Student: The target is a PqqD family protein from Brevundimonas.

Target sequence: MATWKRRENWVGTEVEDHLVMLDLESGRYISLNDTAAEAWRLLESPVEETALVEAMTKLFAVDPAHCKQSIIQLLDRMVGLQLVEQVA

Starting minibinder: MSKKKSKKKKSEDDFLLELSEENDPKIEQIAKLLRETFPELSKKYGLEIDKDLYQFAFEYMVRRFFVEGDDDEEEIMEKTIEALEKKLQ

The predicted pose of the binder on its target:
């Protein structure tokens, strides 16, 4: 059972329909569409993966298995980009 | 925040979690301006620049570039410094 949290060096703000995130240490930036941005907002505090999936499933009224797979894929990408980390 | 969550319902076909690393020239300009602005402020005022000040400046520059359509980097830098100085008062 994994708990996830934001890494601390990112700032972000909305640009049109998406959230733009800037890494203050590297100067890299990424953008999240409105749906992925909601997952990022839920990560403002450490959150267990199952709770994140449940919240997203309810918010967007989607199939829970589809939502779970999409969230797992997003988190994997976010780990690779150093946006989030798993808490021991 | 709960009100915002309950109003963002989408159909199965519309549910996509997208993350893009594509370059945006305006965002790259903002990152450059932040990198140039904060060392000057820190030196001028003897301040440690914290994440909240970075967040404020990033939001301000995004508004200047994307909402107001301003493209004058020197003016944006000057106005950002002025806005930060007011925030620090």
């Amino acid at each position: 059972m994994a708990t996830w949290k934001r890494r601390e060096n990112w700032v972000g703000t909305e640009v049109e329909d998406h959230l733009v995130m800037l890494d203050l240490e590297s100067g890299r930036y990424i953008s999240l569409n409105d749906t992925a941005a909601e997952a990022w907002r839920l990560l403002e505090s450490p959150v267990e993966e199952t709770a994140l999936v449940e919240a997203m499933t309810k918010l967007f009224a989607v199939d829970p298995a589809h939502c779970k797979q999409s969230i797992i894929q997003l988190l994997d990408r976010m780990v690779g980009l150093q946006l989030v980390e798993q808490v021991a | 925040m709960s009100k915002k969550k309950s109003k963002k319902k989408k159909s199965e076909d519309d549910f996509l979690l997208e993350l893009s690393e594509e370059n945006d020239p305006k965002i790259e300009q903002i990152a450059k301006l932040l990198r140039e602005t904060f060392p000057e402020l820190s030196k001028k005022y003897g301040l440690e620049i914290d994440k909240d000040l970075y967040q404020f400046a990033f939001e301000y520059m995004v508004r200047r570039f994307f909402v107001e359509g301003d493209d004058d980097e020197e003016e944006i830098m000057e106005k950002t410094i002025e806005a930060l100085e007011k925030k620090l008062q």

Tutor: Every structure here, and every gain, loss or tie in binding, is a computational estimate rather than a measurement.

Student: Can the binder replacements K10Y and E18D be regarded as beneficial for engaging the target?

Tutor: No, they are predicted to be inconsequential, so the starting design remains the current lead. In the binder's loop, Y10 trades lysine's salt bridge with target D34 for a hydrogen bond and still lies against target F60. D18 keeps the backbone hydrogen bonds to target N33.

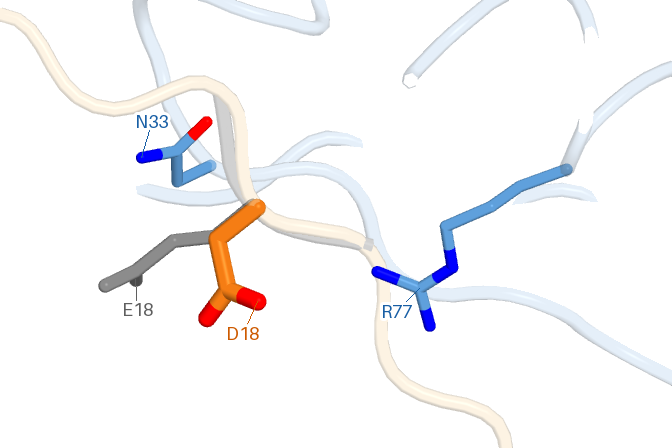
E18D near target N33 and R77, with the old side chain gray, the new one orange and target residues blue. Each close-up shows one of several predicted models, with close polar atoms joined by dashes; some don't hold up in repeat predictions, and the text doesn't count them.

Student: Tell me if K4Y with F58S compromises binding.

Tutor: Yes, predicted binding is severely compromised. Loop position 4 goes from no steady contact to grazing target D17 and H18. F58, on the binder's second helix, covers target V11, G12, T13, V20 and L22, whereas serine reaches only V11. Uncovering that largely nonpolar patch is the likelier cause.

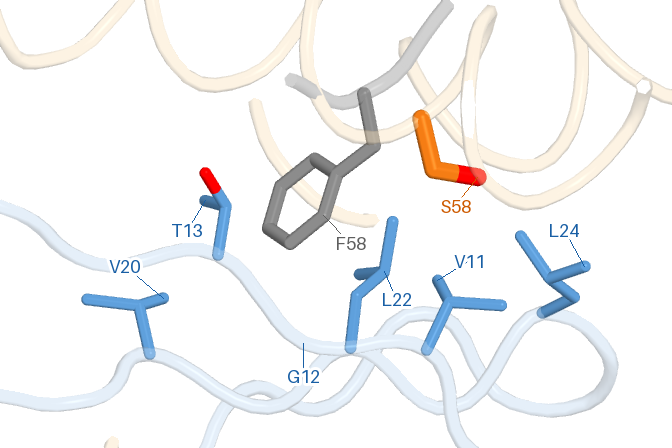
F58S with target V11, G12, T13, V20, L22 and L24.

Student: Would the variant with S20K and E59M bind better or worse than the current lead?

Tutor: Neither; the predictions are about the same. Loop position 20 pairs with target S31 through its backbone, which lysine does as well as serine. Position 59, on the second helix, only brushes target T13 either way.

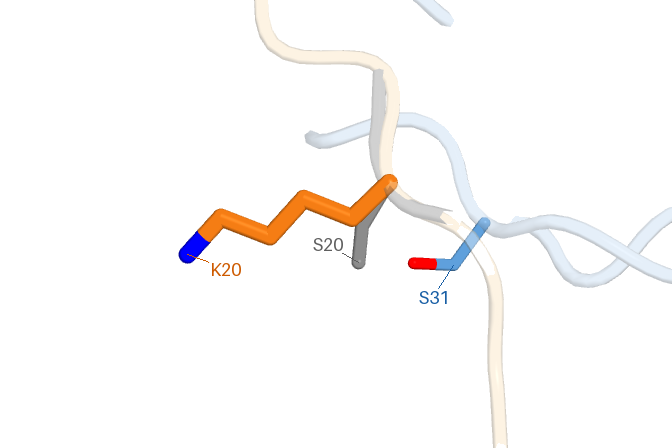
S20K beside target S31.

Student: Tighter or looser binding after K10Y and L19I?

Tutor: Tighter, as modelled, and this variant becomes the current lead. Y10 again hydrogen-bonds to target D34 and rests on T35 and F60. In the same loop, I19 keeps leucine's place among target I30, L32, L74, R77 and L81. Its branching may suit this mostly hydrophobic pocket, but the contacts are unchanged and neither replacement appears alone.

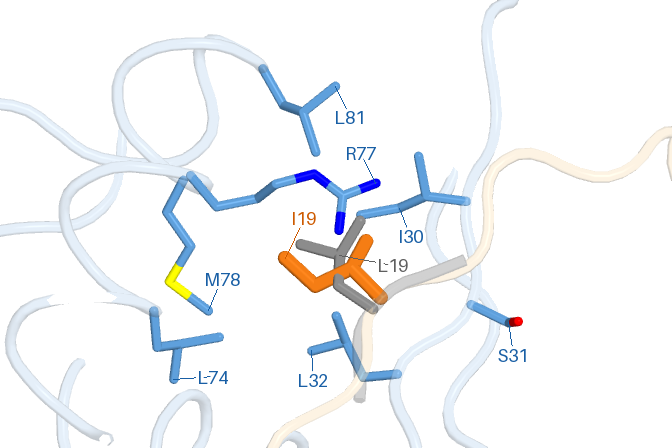
L19I among target I30, S31, L32, L74, R77, M78 and L81.

Student: Assuming a variant with E28D and A31V were built, would it beat the current lead at binding?

Tutor: Most likely yes, by the prediction, and both are carried forward. They sit on the binder's first helix. D28 keeps the hydrogen bond to target Y29 and now also lies against it, while the bulkier V31 touches Y29 where alanine touched target L22. A closer fit around that tyrosine could explain the gain.

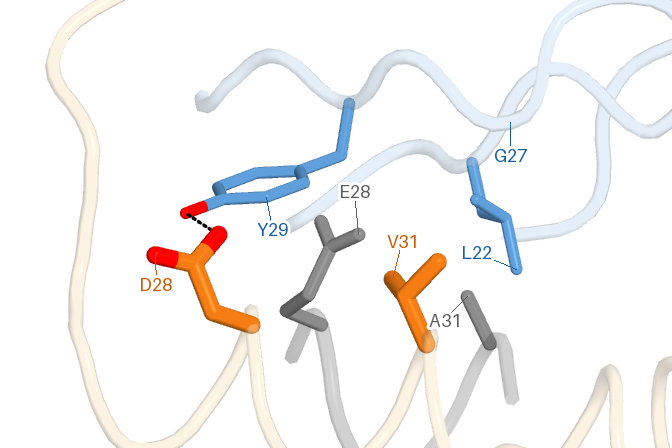
A31V and E28D with target L22, G27 and Y29.

Student: Is E12M with F58E beneficial for engaging the target?

Tutor: No, it is predicted to be highly detrimental. In the loop, M12 stays against target H66 but loses the hydrogen bond to target D63's backbone. E58 retains only target L22 from the phenylalanine's patch and brings a charge to a greasy surface. This echoes the variant carrying F58S, suggesting that the lost ring matters most.

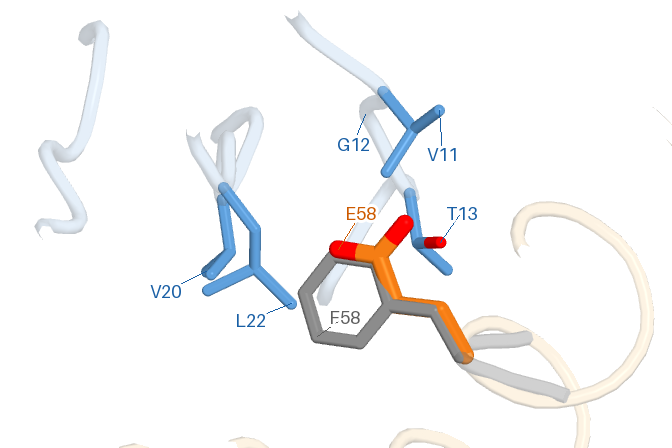
F58E with target V11, G12, T13, V20 and L22.

Student: Does K51R compromise binding?

Tutor: No, computed binding is intact, though no better. On the second helix, arginine keeps the hydrogen bonds to the backbone of target E8 and W10. It loses lysine's salt bridge with E8 and contact with V11, and nears the target's positive R6, all apparently at little cost.

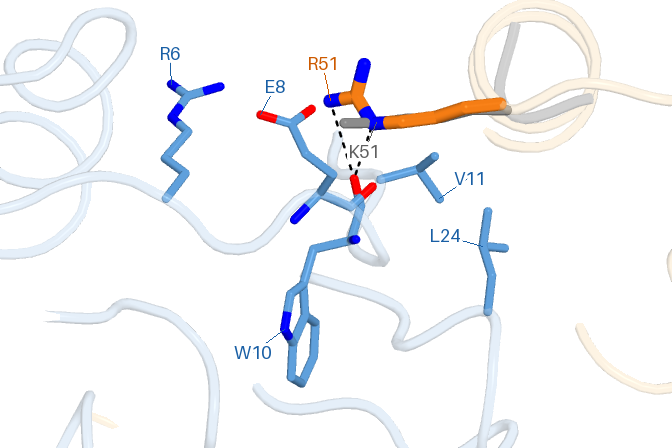
K51R with target R6, E8, W10, V11 and L24.

Student: Would E12N with E18D bind better or worse than the current lead?

Tutor: About the same, according to the prediction. N12 removes a negative charge near target D63, but gives up the hydrogen bond there and makes a backbone one to target H66. These effects may offset each other. D18 holds target N33 as glutamate does.

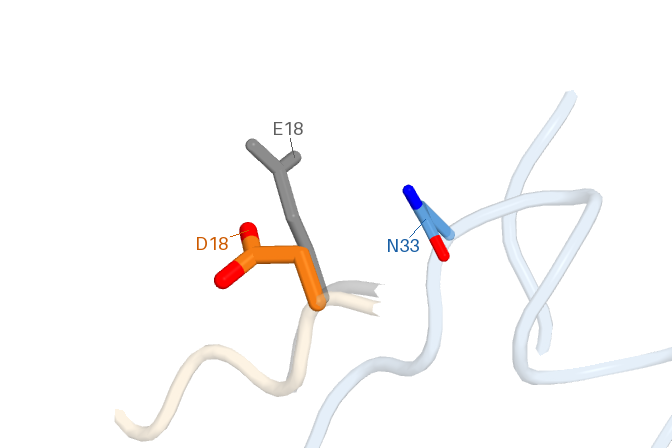
E18D beside target N33.

Student: Tighter or looser after K4R and E12N?

Tutor: Neither, really, in the model. Like lysine, R4 finds no steady partner on the target. N12 again exchanges target D63 for a backbone hydrogen bond to H66.

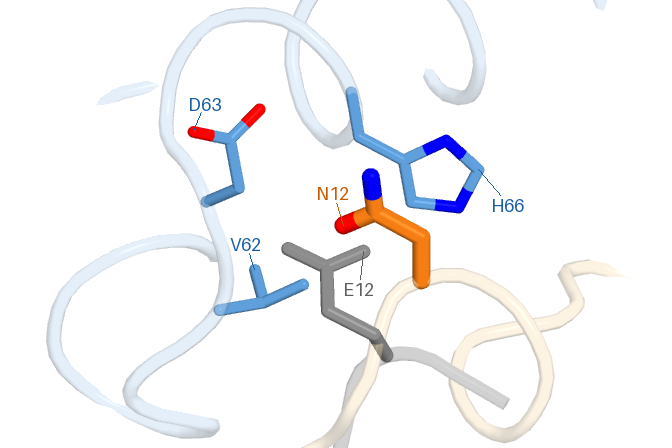
E12N with target V62, D63 and H66.

Student: If a variant with E12L and E18T were built, would it beat the current lead?

Tutor: Probably not; they are predicted to be even. L12 leans on target H66 without glutamate's hydrogen bond to D63, or its charge repulsion. T18 preserves the backbone bonds to target N33 and adds a side-chain one, with no evident benefit.

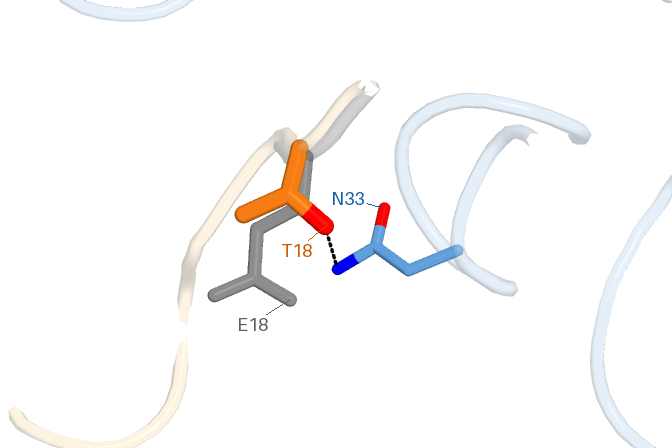
E18T beside target N33.

Student: Can E18D alone be regarded as beneficial?

Tutor: No, its predicted effect is negligible. The shorter acid keeps the same contacts with target N33. Since the hydrogen bonds come from the binder's main chain, side-chain length plausibly matters little.

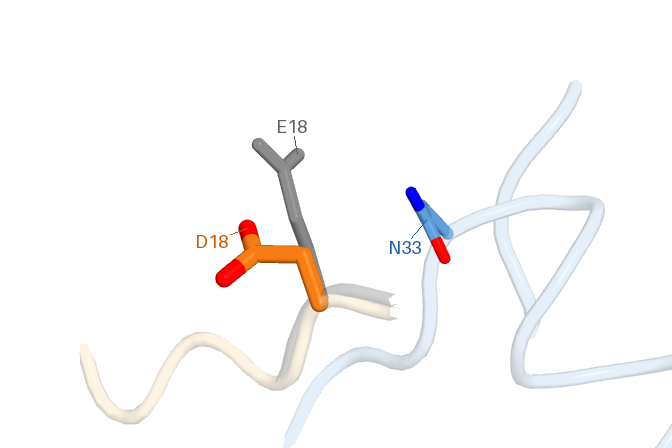
E18D with target N33.

Student: Tell me if K9G with E59L compromises binding.

Tutor: Yes, predicted binding suffers, and the variant is set aside. Loop residue K9 rests on target A61, a contact glycine loses, while L59 touches target T13 just as glutamate does. The lost contact or a floppier loop could be responsible, but an effect of L59 cannot be excluded.

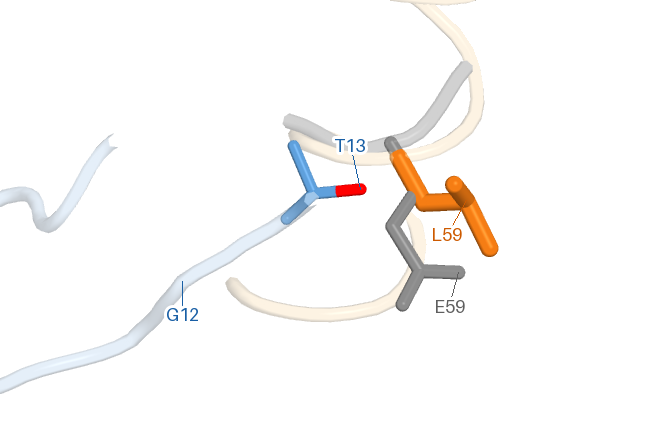
E59L with target G12 and T13.

Student: Would the R35F variant bind better or worse than the current lead?

Tutor: Neither; the estimates are about level. On the first helix, arginine hydrogen-bonds to the backbone of target S26, whereas phenylalanine lies against target L22, L24 and G27. The nonpolar contact seems only to repay the lost bond.

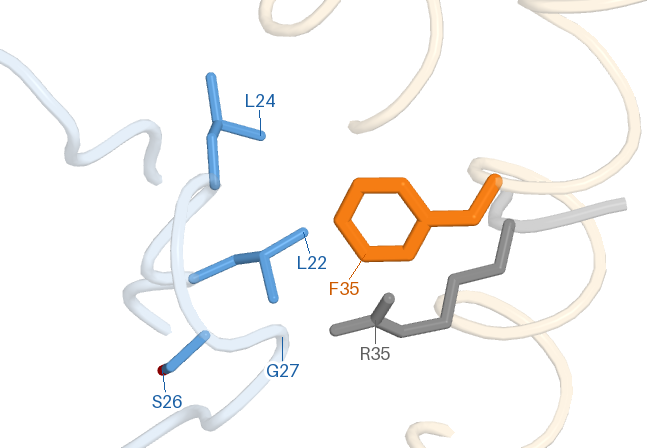
R35F with target L22, L24, S26 and G27.

Student: Tighter or looser after E12Y and F15L?

Tutor: Neither, as computed. Y12 lets go of target D63, but touches V62 and hydrogen-bonds to H66. Nearby in the loop, L15 keeps phenylalanine's contacts with target F60, V62 and C67 while losing H66 and S70. The tyrosine may compensate, or leucine may simply suffice.

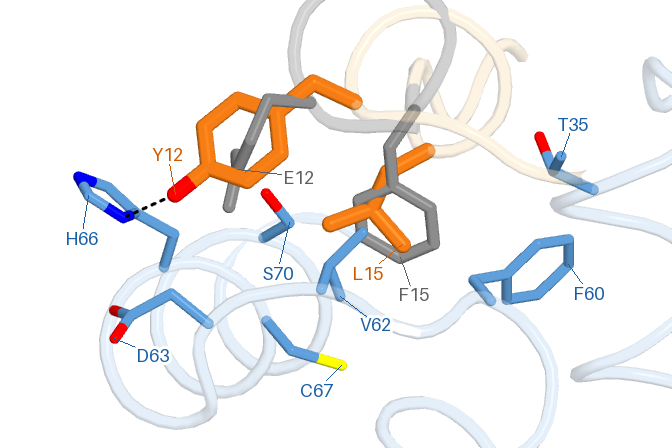
F15L and E12Y with target T35, F60, V62, D63, H66, C67 and S70.

Student: Assuming the I27M variant were built, would it beat the current lead?

Tutor: Most likely yes; predicted binding improves, and it becomes the current lead. On the first helix, methionine touches target V20 and Y29, as isoleucine does. Nearby, binder F58 gains target M21, and binder V62 shifts from target V15 to V20. The flexible, unbranched side chain may let both helices settle better.

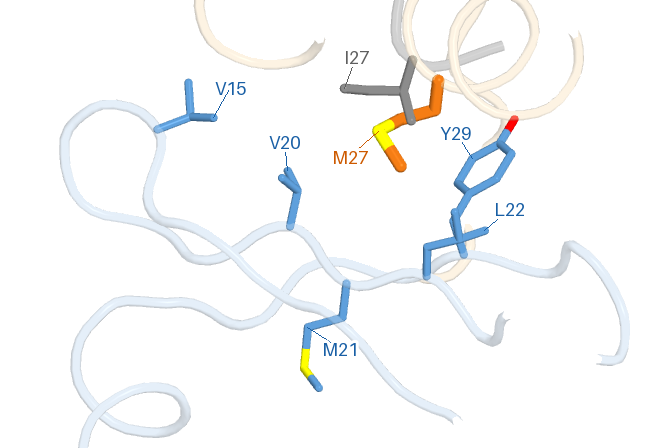
I27M with target V15, V20, M21, L22 and Y29.

Student: Are E12N and S20E together beneficial for engaging the target?

Tutor: No, they make little predicted difference. N12 gives up target V62 and D63 but stays on H66. E20 keeps serine's backbone pairing with target S31, as lysine did, so charge seems unimportant there.

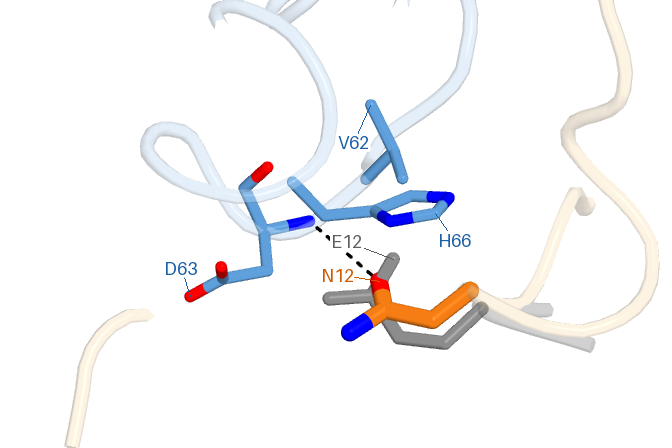
E12N near target V62, D63 and H66.

Student: Which design is best overall?

Tutor: The one carrying K10Y, L19I, I27M, E28D and A31V, which is predicted to bind far better than the start, with a confidently modelled interface.

Its sequence: MSKKKSKKKYSEDDFLLEISEENDPKMDQIVKLLRETFPELSKKYGLEIDKDLYQFAFEYMVRRFFVEGDDDEEEIMEKTIEALEKKLQ

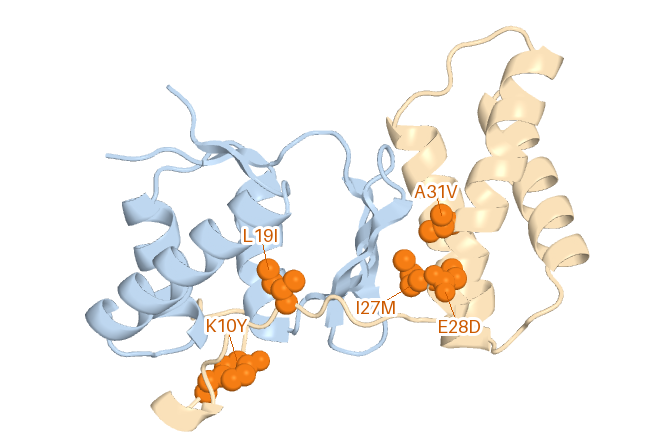
The final complex, target pale blue and binder pale orange, with side chains that differ from the start as orange spheres.

Student: What does this target want from a binder?

Tutor: The predictions favor a loop and two helices that cover its nonpolar patches. In the binder's loop, that means Y10 on target F60, phenylalanine or possibly leucine at 15 near target V62 and C67, and I19 by target I30, L32 and L74. Binder L17, never varied, also meets target L74. Binder positions 18 and 20 hold target N33 and S31 through the backbone and, like position 12, tolerate varied side chains.

On the first helix, the predictions favor M27 against target V20 and Y29, and the pair D28 and V31 by target Y29 and L22. On the second, they favor a large hydrophobic ring at 58, spanning target V11 to T13, V20 and L22, with lysine or arginine at 51 bonding to the target's backbone. They argue most strongly against serine or glutamate at 58, and also against combining glycine at 9 with leucine at 59, although each of those warnings comes from paired replacements.